# Designing a minibinder against a Polaribacter Lin1244/Lin1753-like domain

The target is the Lin1244/Lin1753-like N-terminal domain-containing protein from Polaribacter sp. SA4-10, possibly just one domain of it: MNRKIKRLIKNFSGNGFLIYSFILTEIYRDKGYFLEWDNDADFDIFEALNISENLVNEVVNYSCLIGLFNQELWEEKNIITTKNIQEFWAKVAKIVKRKNQAVISDFLVKT

The starting design is a 73-residue helical minibinder: NEDLSEEEFIDKGLDKIFKLVKENTKDEKDAIALFAALAHIFLFLMDEEPDPKSYDKIMKIIEKILKKLKKKQ

This is the structural model for those sequences.
């Protein structure tokens, strides 16, 4: 198991992994390479998973701290993403032919 | 003698994920999103970072499954 995931599970148990996995699904559901964290995102996860909004925020912050998500985009733009997500999405988008997706350069993880 | 090779373990794992996604979604968009998330976890969050050869093999399996999900929708 990846060392970052081991750290997430050690700090938050199964709920941490559940929150992380749910966020990945939401990223790929819409734009595929990022998720904009809006004012209701914590509530939406609470409603879906019955996990407190405070715990959701703690897991997101910790995921950014340890590098599962990009910390700069999270802190500056309320964007959840990372290089691996964007690289994988580029391949997925070609396979499923998601045409006409606008790429927002400010949300791309810099190489 | 039930020890699967890494490649066989990955193939069987992704096929199980495909079946779960197919059984639990009715919308192509939801199916692709759920499979992409679970495949991402399987590809990048297992015990080792994929080397280029392992990555290419896993991505070929993922591509075949994504095409199956899209055809049914």

The site is mostly helical. Target F17, L24, Y28, F88 and V96 offer nonpolar surface, with R29 at one end and the N-terminal residues at the other. The binder lays its helix 2 across this face, from a salt bridge between its D30 and target R29 to a backbone hydrogen bond between its F44 and target N2.

All structures and binding effects here come from computation, not measurement. Substitutions are always on the binder, and each design is compared with the baseline, the best design so far.

## The contact face of helix 2

With K29->E, D30->R, A37->E and F44->Y, the predicted association with the target deteriorates sharply, and no reliable pose emerges. D30->R puts a positive charge where the salt bridge to target R29 needs a negative one, while A37->E brings a carboxylate up against target L24 and T25. Either could hurt, but this design cannot separate them.

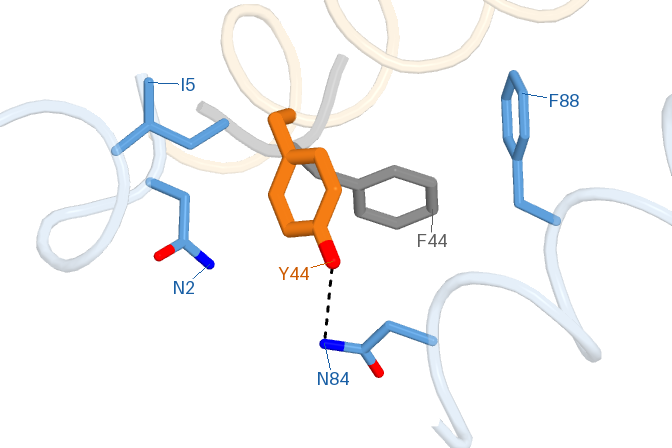
F44->Y near target N2, I5, N84 and F88, with the old side chain gray, the new one orange and target residues blue. Only one of the repeated predictions is pictured each time, with dashes for its possible hydrogen bonds; the description keeps to bonds found in a majority of the models.

Here's the deal with the A33->E, L43->V, F44->V and D47->Y variant: it is predicted to bind worse, and its placement is uncertain. In the baseline, binder L43 rests against target F88 and binder F44 against target N84. Valine is shorter and less comfortable in a helix, which may weaken that stretch.

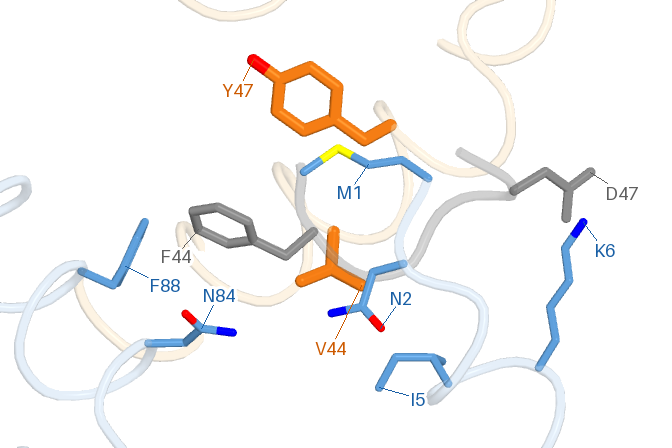
F44->V and D47->Y beside target M1, N2, I5, K6, N84 and F88.

The A39->E and L66->N substitutions greatly reduce predicted affinity, leaving no dependable model of the complex. Binder A39 only grazes target F88, and L66 in helix 3 has no consistent target contact. Putting polar groups at these nonpolar positions may disturb the binder's own packing.

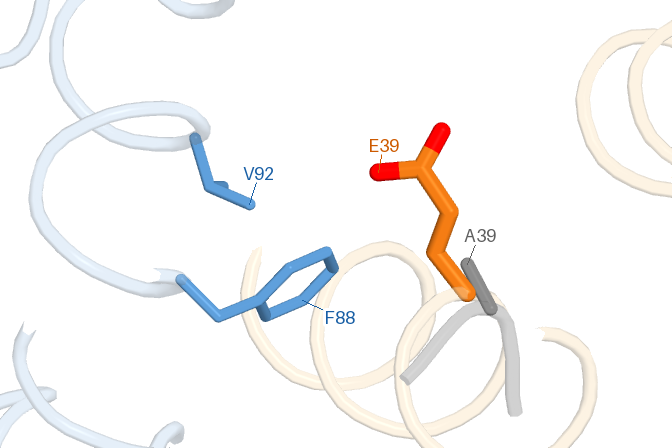
A39->E near target F88 and V92.

Should A37->L, L45->F, M46->A and D47->V be made, recognition of the target is expected to deteriorate badly. The pose is unresolved, so the cause is a guess. Leucine may be too large where binder A37 meets target L24 and T25, though the end of helix 2, near target M1 and N2, changes too.

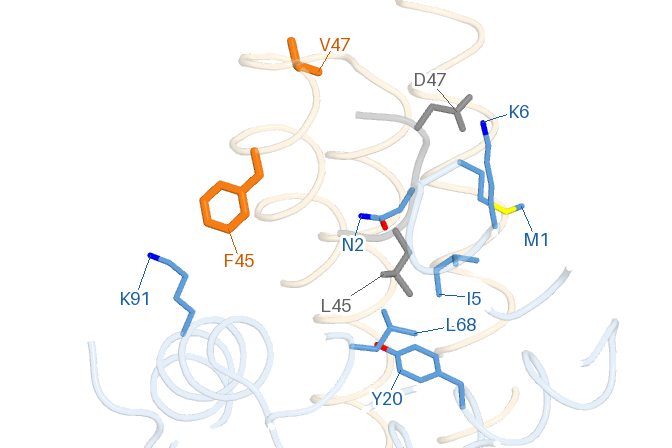
L45->F and D47->V, laid onto the earlier design's pose, near target M1, N2, I5 and K6.

The K29->R, A37->V, I41->M and L43->M variant's modelled engagement fades steeply, again without a trustworthy pose. These look conservative, but valine adds a branch at position 37, and methionine replaces the compact I41 that fits against target F17, S21 and L24. Shape may matter as much as hydrophobicity here.

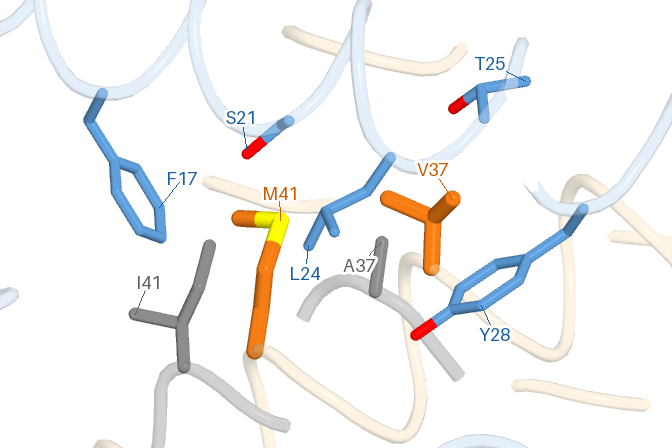
A37->V and I41->M facing target F17, S21, L24, T25 and Y28.

With K29->Q and M59->D, association seems much poorer in the prediction, which settles on no clear arrangement. Binder K29 just brushes target R29, D30 and R98, and M59 has no regular partner on the target, so the baseline contacts explain little. Aspartate, charged and a poor helix former, may unsettle helix 3.

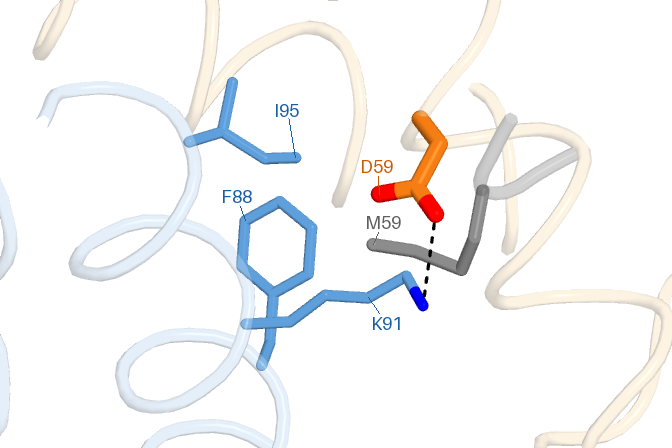
M59->D near target F88, K91 and I95.

As for the A36->G and A37->N variant, it is predicted to bind far worse and cannot be placed with confidence. The binder's two alanines lie against target L24, T25 and Y28. Glycine removes a methyl and loosens the helix, while asparagine adds a larger, polar group where there is probably little room.

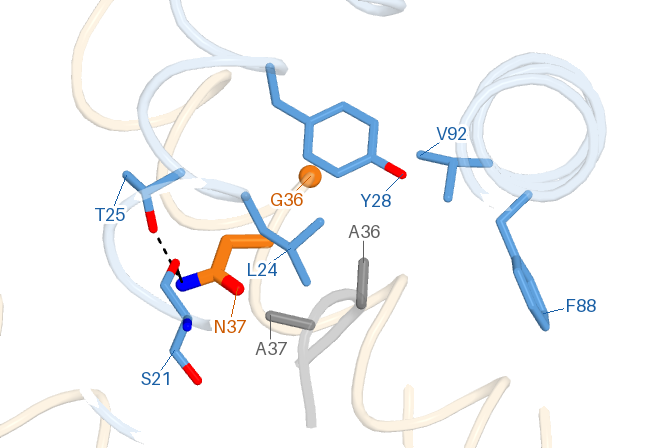
A36->G and A37->N opposite target L24, T25, Y28, F88 and V92.

The A33->Y and L66->Y substitutions cut predicted affinity heavily, and the binding mode is undefined. Binder A33 sits close to target Y28 and R29, where a ring might hold the helix away. The second tyrosine could instead be straining the binder's fold.

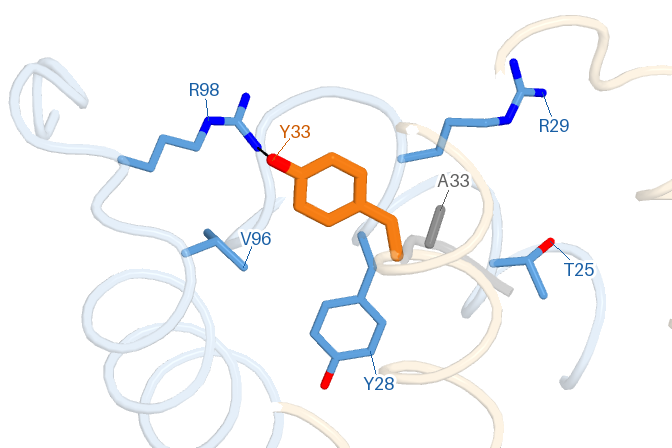
A33->Y near target T25, Y28, R29, V96 and R98.

## The central patch and the helix behind it

Should H40->N be made, recognition is expected to continue about unaltered. Asparagine keeps histidine's hydrogen bond to target Y28 and its contacts with L24 and F88, but no longer reaches I85. The imidazole ring appears dispensable. The starting design remains the baseline.

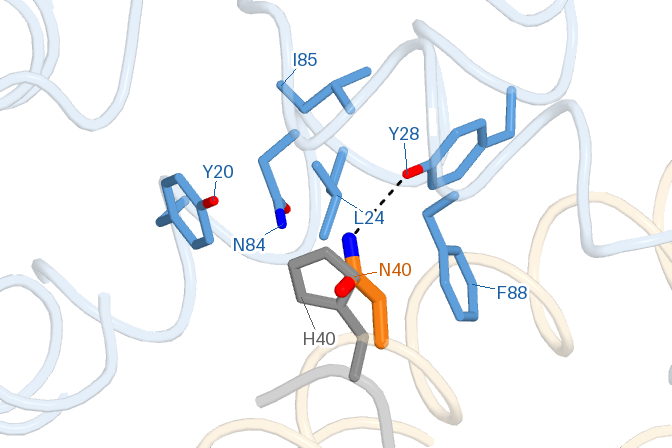
H40->N among target Y20, L24, Y28, N84, I85 and F88.

The L69->Y variant's engagement likely intensifies, according to the prediction. Neither side chain at this helix 3 position holds a contact with the target. Elsewhere, binder I32, A37 and I41 pick up target W89, Y28 and Y20 respectively, while binder L43 leaves F88. The effect is presumably indirect, perhaps through how the binder's helices sit together. This becomes the baseline.

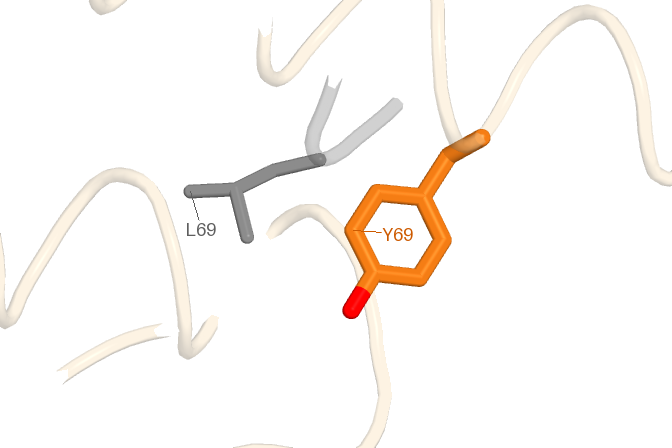
L69->Y, with the old binder laid onto the new pose and no target residue close enough to draw.

With L38->F and H40->L, predicted association improves. Binder L40 gives up the hydrogen bond to target Y28 and the contact with I85, but stays against L24 and F88, neighbors that should suit a hydrocarbon. F38 only skims target T25. Binder A36 gains target W89 and V92, and A39 gains F88, though some contacts go, including binder I32 with target W89. The credit belongs to the pair, and both are carried forward.

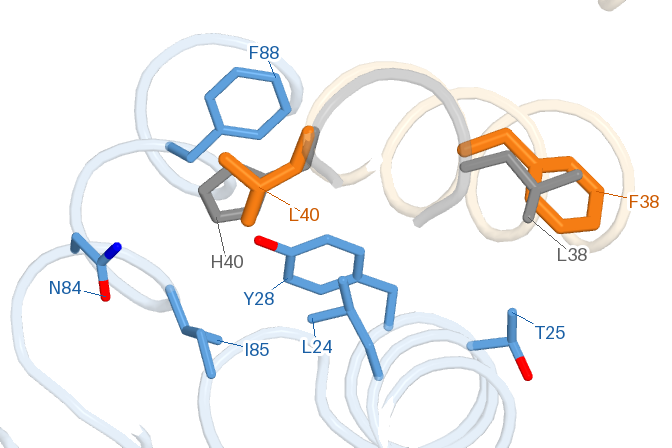
H40->L and L38->F with target L24, T25, Y28, N84, I85 and F88.

For the L40->F, I41->A, D47->E and M59->A variant, the prediction is much worse binding. Binder F40 additionally reaches target N84 and I85, and E47 keeps a backbone hydrogen bond to target N2. But A41 loses target S21 and L24. Binder M59, which in this baseline lies against target F88, K91 and V92, shrinks to an alanine that hardly reaches the surface. The truncations probably leave gaps, and the larger ring may also shift helix 2.

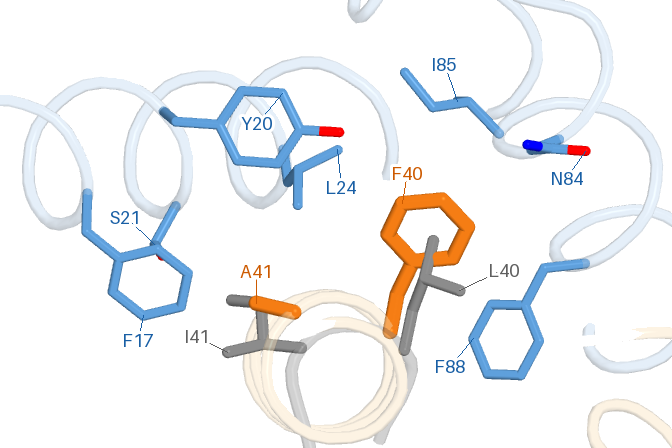
L40->F and I41->A against target F17, Y20, S21, L24, N84, I85 and F88.

The L34->W and I41->L substitutions reduce predicted affinity. Binder L41 keeps isoleucine's partners and adds target Y20, while W34 trades target R29 for T25. Farther off, the salt bridges from binder E48 and E49 to target K6 and R3 disappear. A slightly reseated helix could explain that, so added local contact is not necessarily a gain.

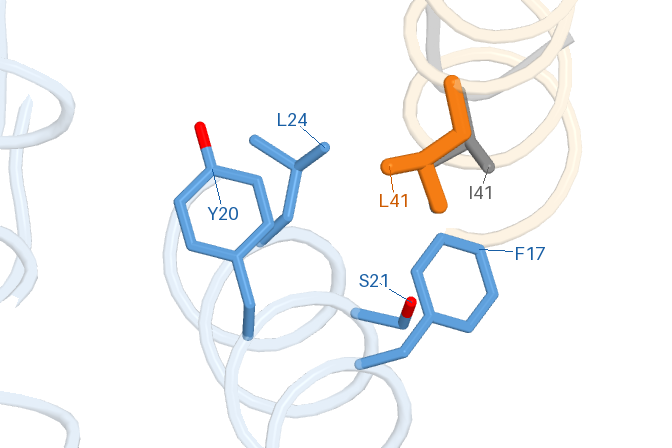
I41->L beside target F17, Y20, S21 and L24.

## The rims near target R29 and N2

Should F18->Y, A33->G, L34->Y and I65->T be made, recognition is predicted to improve. Binder Y34 lies along target T25 and R29 and hydrogen bonds to R29, which a leucine side chain cannot do. G33 makes only faint contact and may leave the helix room to settle. Binder Y18 and T65 stay clear of the target. Binder Y55 gains a hydrogen bond to target N84 and I32 regains W89, while A39 loses F88. Y34 is a plausible contributor, but is not tested alone. All four enter the baseline.

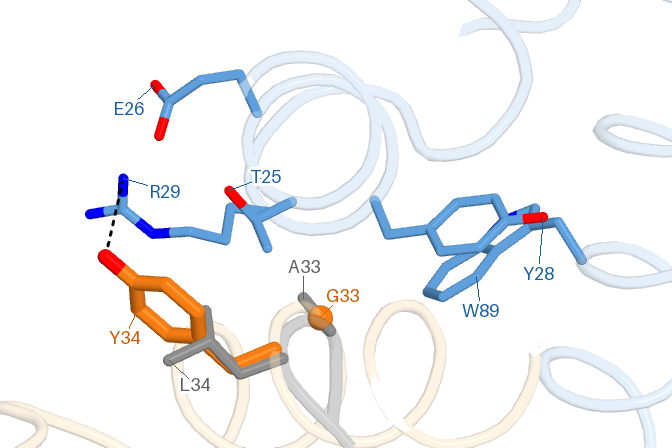
A33->G and L34->Y near target T25, E26, Y28, R29 and W89.

The D30->Q, F44->Y, L45->W and E63->V variant's predicted engagement fades. Binder Y44 adds a hydrogen bond to target N84, W45 reaches target M1, and V63 still meets target I95. However, neutral Q30 cannot keep the salt bridge to target R29, and Y34's hydrogen bond to that arginine also goes. The losses around R29 may outweigh the gains.

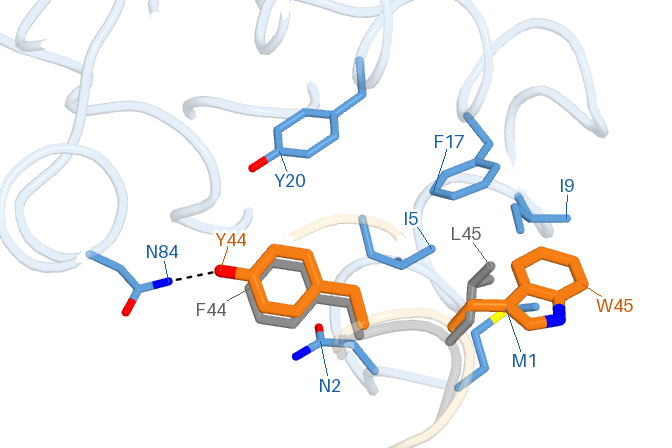
F44->Y and L45->W with target M1, N2, I5, F17, Y20 and N84.

With I61->L and K72->R, association seems to hold in the model. Both are mild changes in helix 3 that make no lasting target contact. Binder I62 gains target F88, and binder E48 loses a hydrogen bond to target N2. Neither substitution is kept.

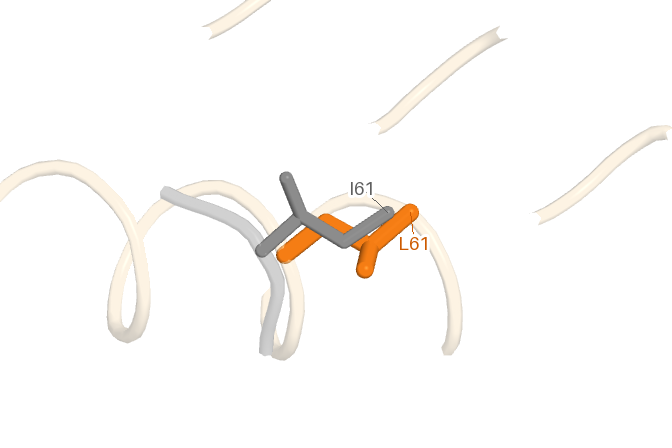
I61->L, with no target residue near enough to be drawn.

Then there's the D3->N and K29->R variant, which is predicted to bind worse. Binder R29 hydrogen bonds to the backbone of target R29 and lies against target R98, while position 3 stays off the interface. The contacts don't explain the drop. One possibility is electrostatic, since the binder loses a negative charge against a site rich in basic residues.

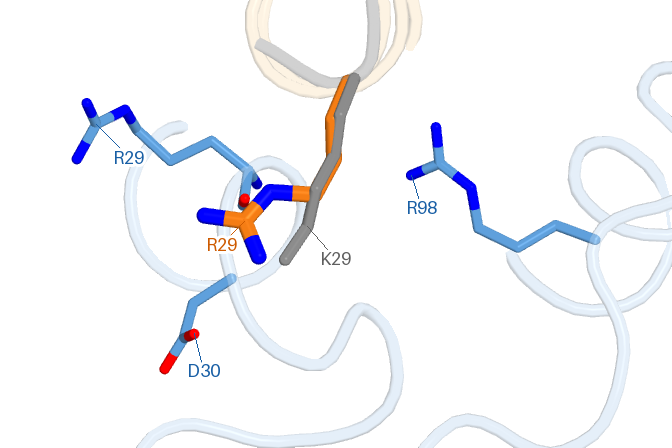
K29->R near target R29, D30 and R98.

The F44->M substitution is neutral with respect to predicted affinity. Methionine preserves the contacts with target N2 and I5 and the backbone hydrogen bond to N2, and binder L45 now engages target M1. A sizable nonpolar side chain seems sufficient here, aromatic or not. The baseline keeps F44.

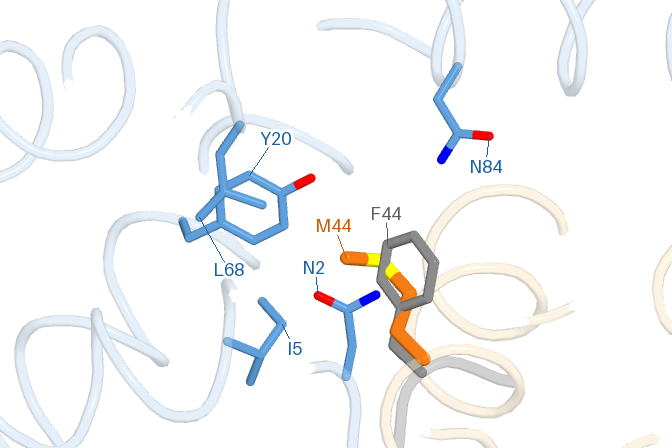
F44->M beside target N2, I5, Y20, L68 and N84.

Should G33->A, A39->G, F44->E and D56->K be made, recognition is expected to deteriorate greatly. Binder E44 hydrogen bonds to target Y20 but loses the backbone bond to N2, and it puts a charge against target I5. A33 restores contact with target Y28 and R29, yet binder Y34 no longer lies along R29 and A37 leaves Y28. G39 may loosen the helix, and K56 loses aspartate's slight contact with target K91. E44 is a reasonable suspect, though not an isolated one.

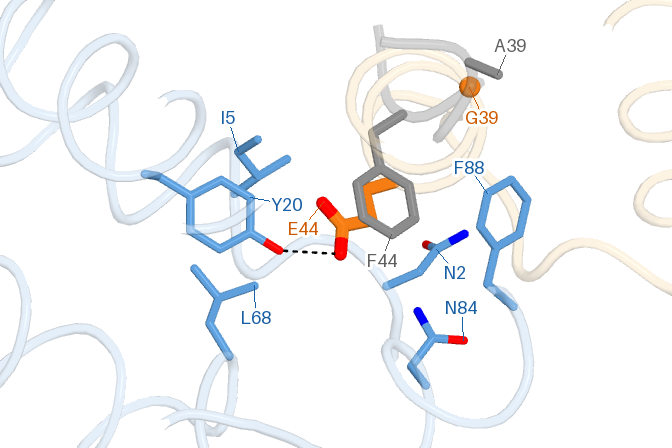
F44->E and A39->G near target N2, I5, Y20, N84 and F88.

## What this target wants

The best design combines F18->Y, A33->G, L34->Y, L38->F, H40->L, I65->T and L69->Y. It is predicted to bind far better than the start, with a confidently modelled interface: NEDLSEEEFIDKGLDKIYKLVKENTKDEKDAIGYFAAFALIFLFLMDEEPDPKSYDKIMKIIEKTLKKYKKKQ

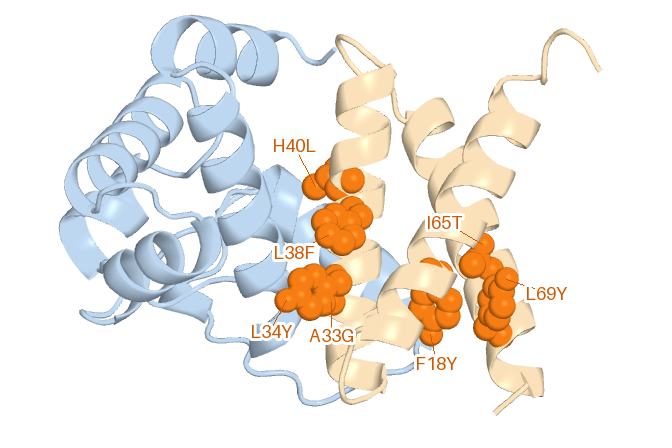
The whole final complex, with the target pale blue, the binder pale orange and side chains that differ from the start as orange spheres.

The predictions favor a closely fitted helix 2 with small residues at binder positions 33, 36 and 37, facing the target around Y28. Beside them, they favor aliphatic side chains: I32 on target W89 and V96, L40 on L24 and F88, and I41 on F17, S21 and L24. Binder position 44 suits phenylalanine or methionine against target I5. Helix 3 adds Y55 and M59 around target F88, and its Y69 helps without direct contact.

At the rims, the predictions favor acidic and hydrogen-bonding partners. Binder D30 and Y34 hold target R29, binder E48 and E49 pair with target K6 and R3, and backbone hydrogen bonds secure target N2.

They disfavor larger residues at binder position 37, bulk at 33, truncation of I41 or M59, charge at 39, 44 or 59, and loss of the acid at 30. Most of those warnings come from designs with several substitutions, so they are inferences about the individual positions.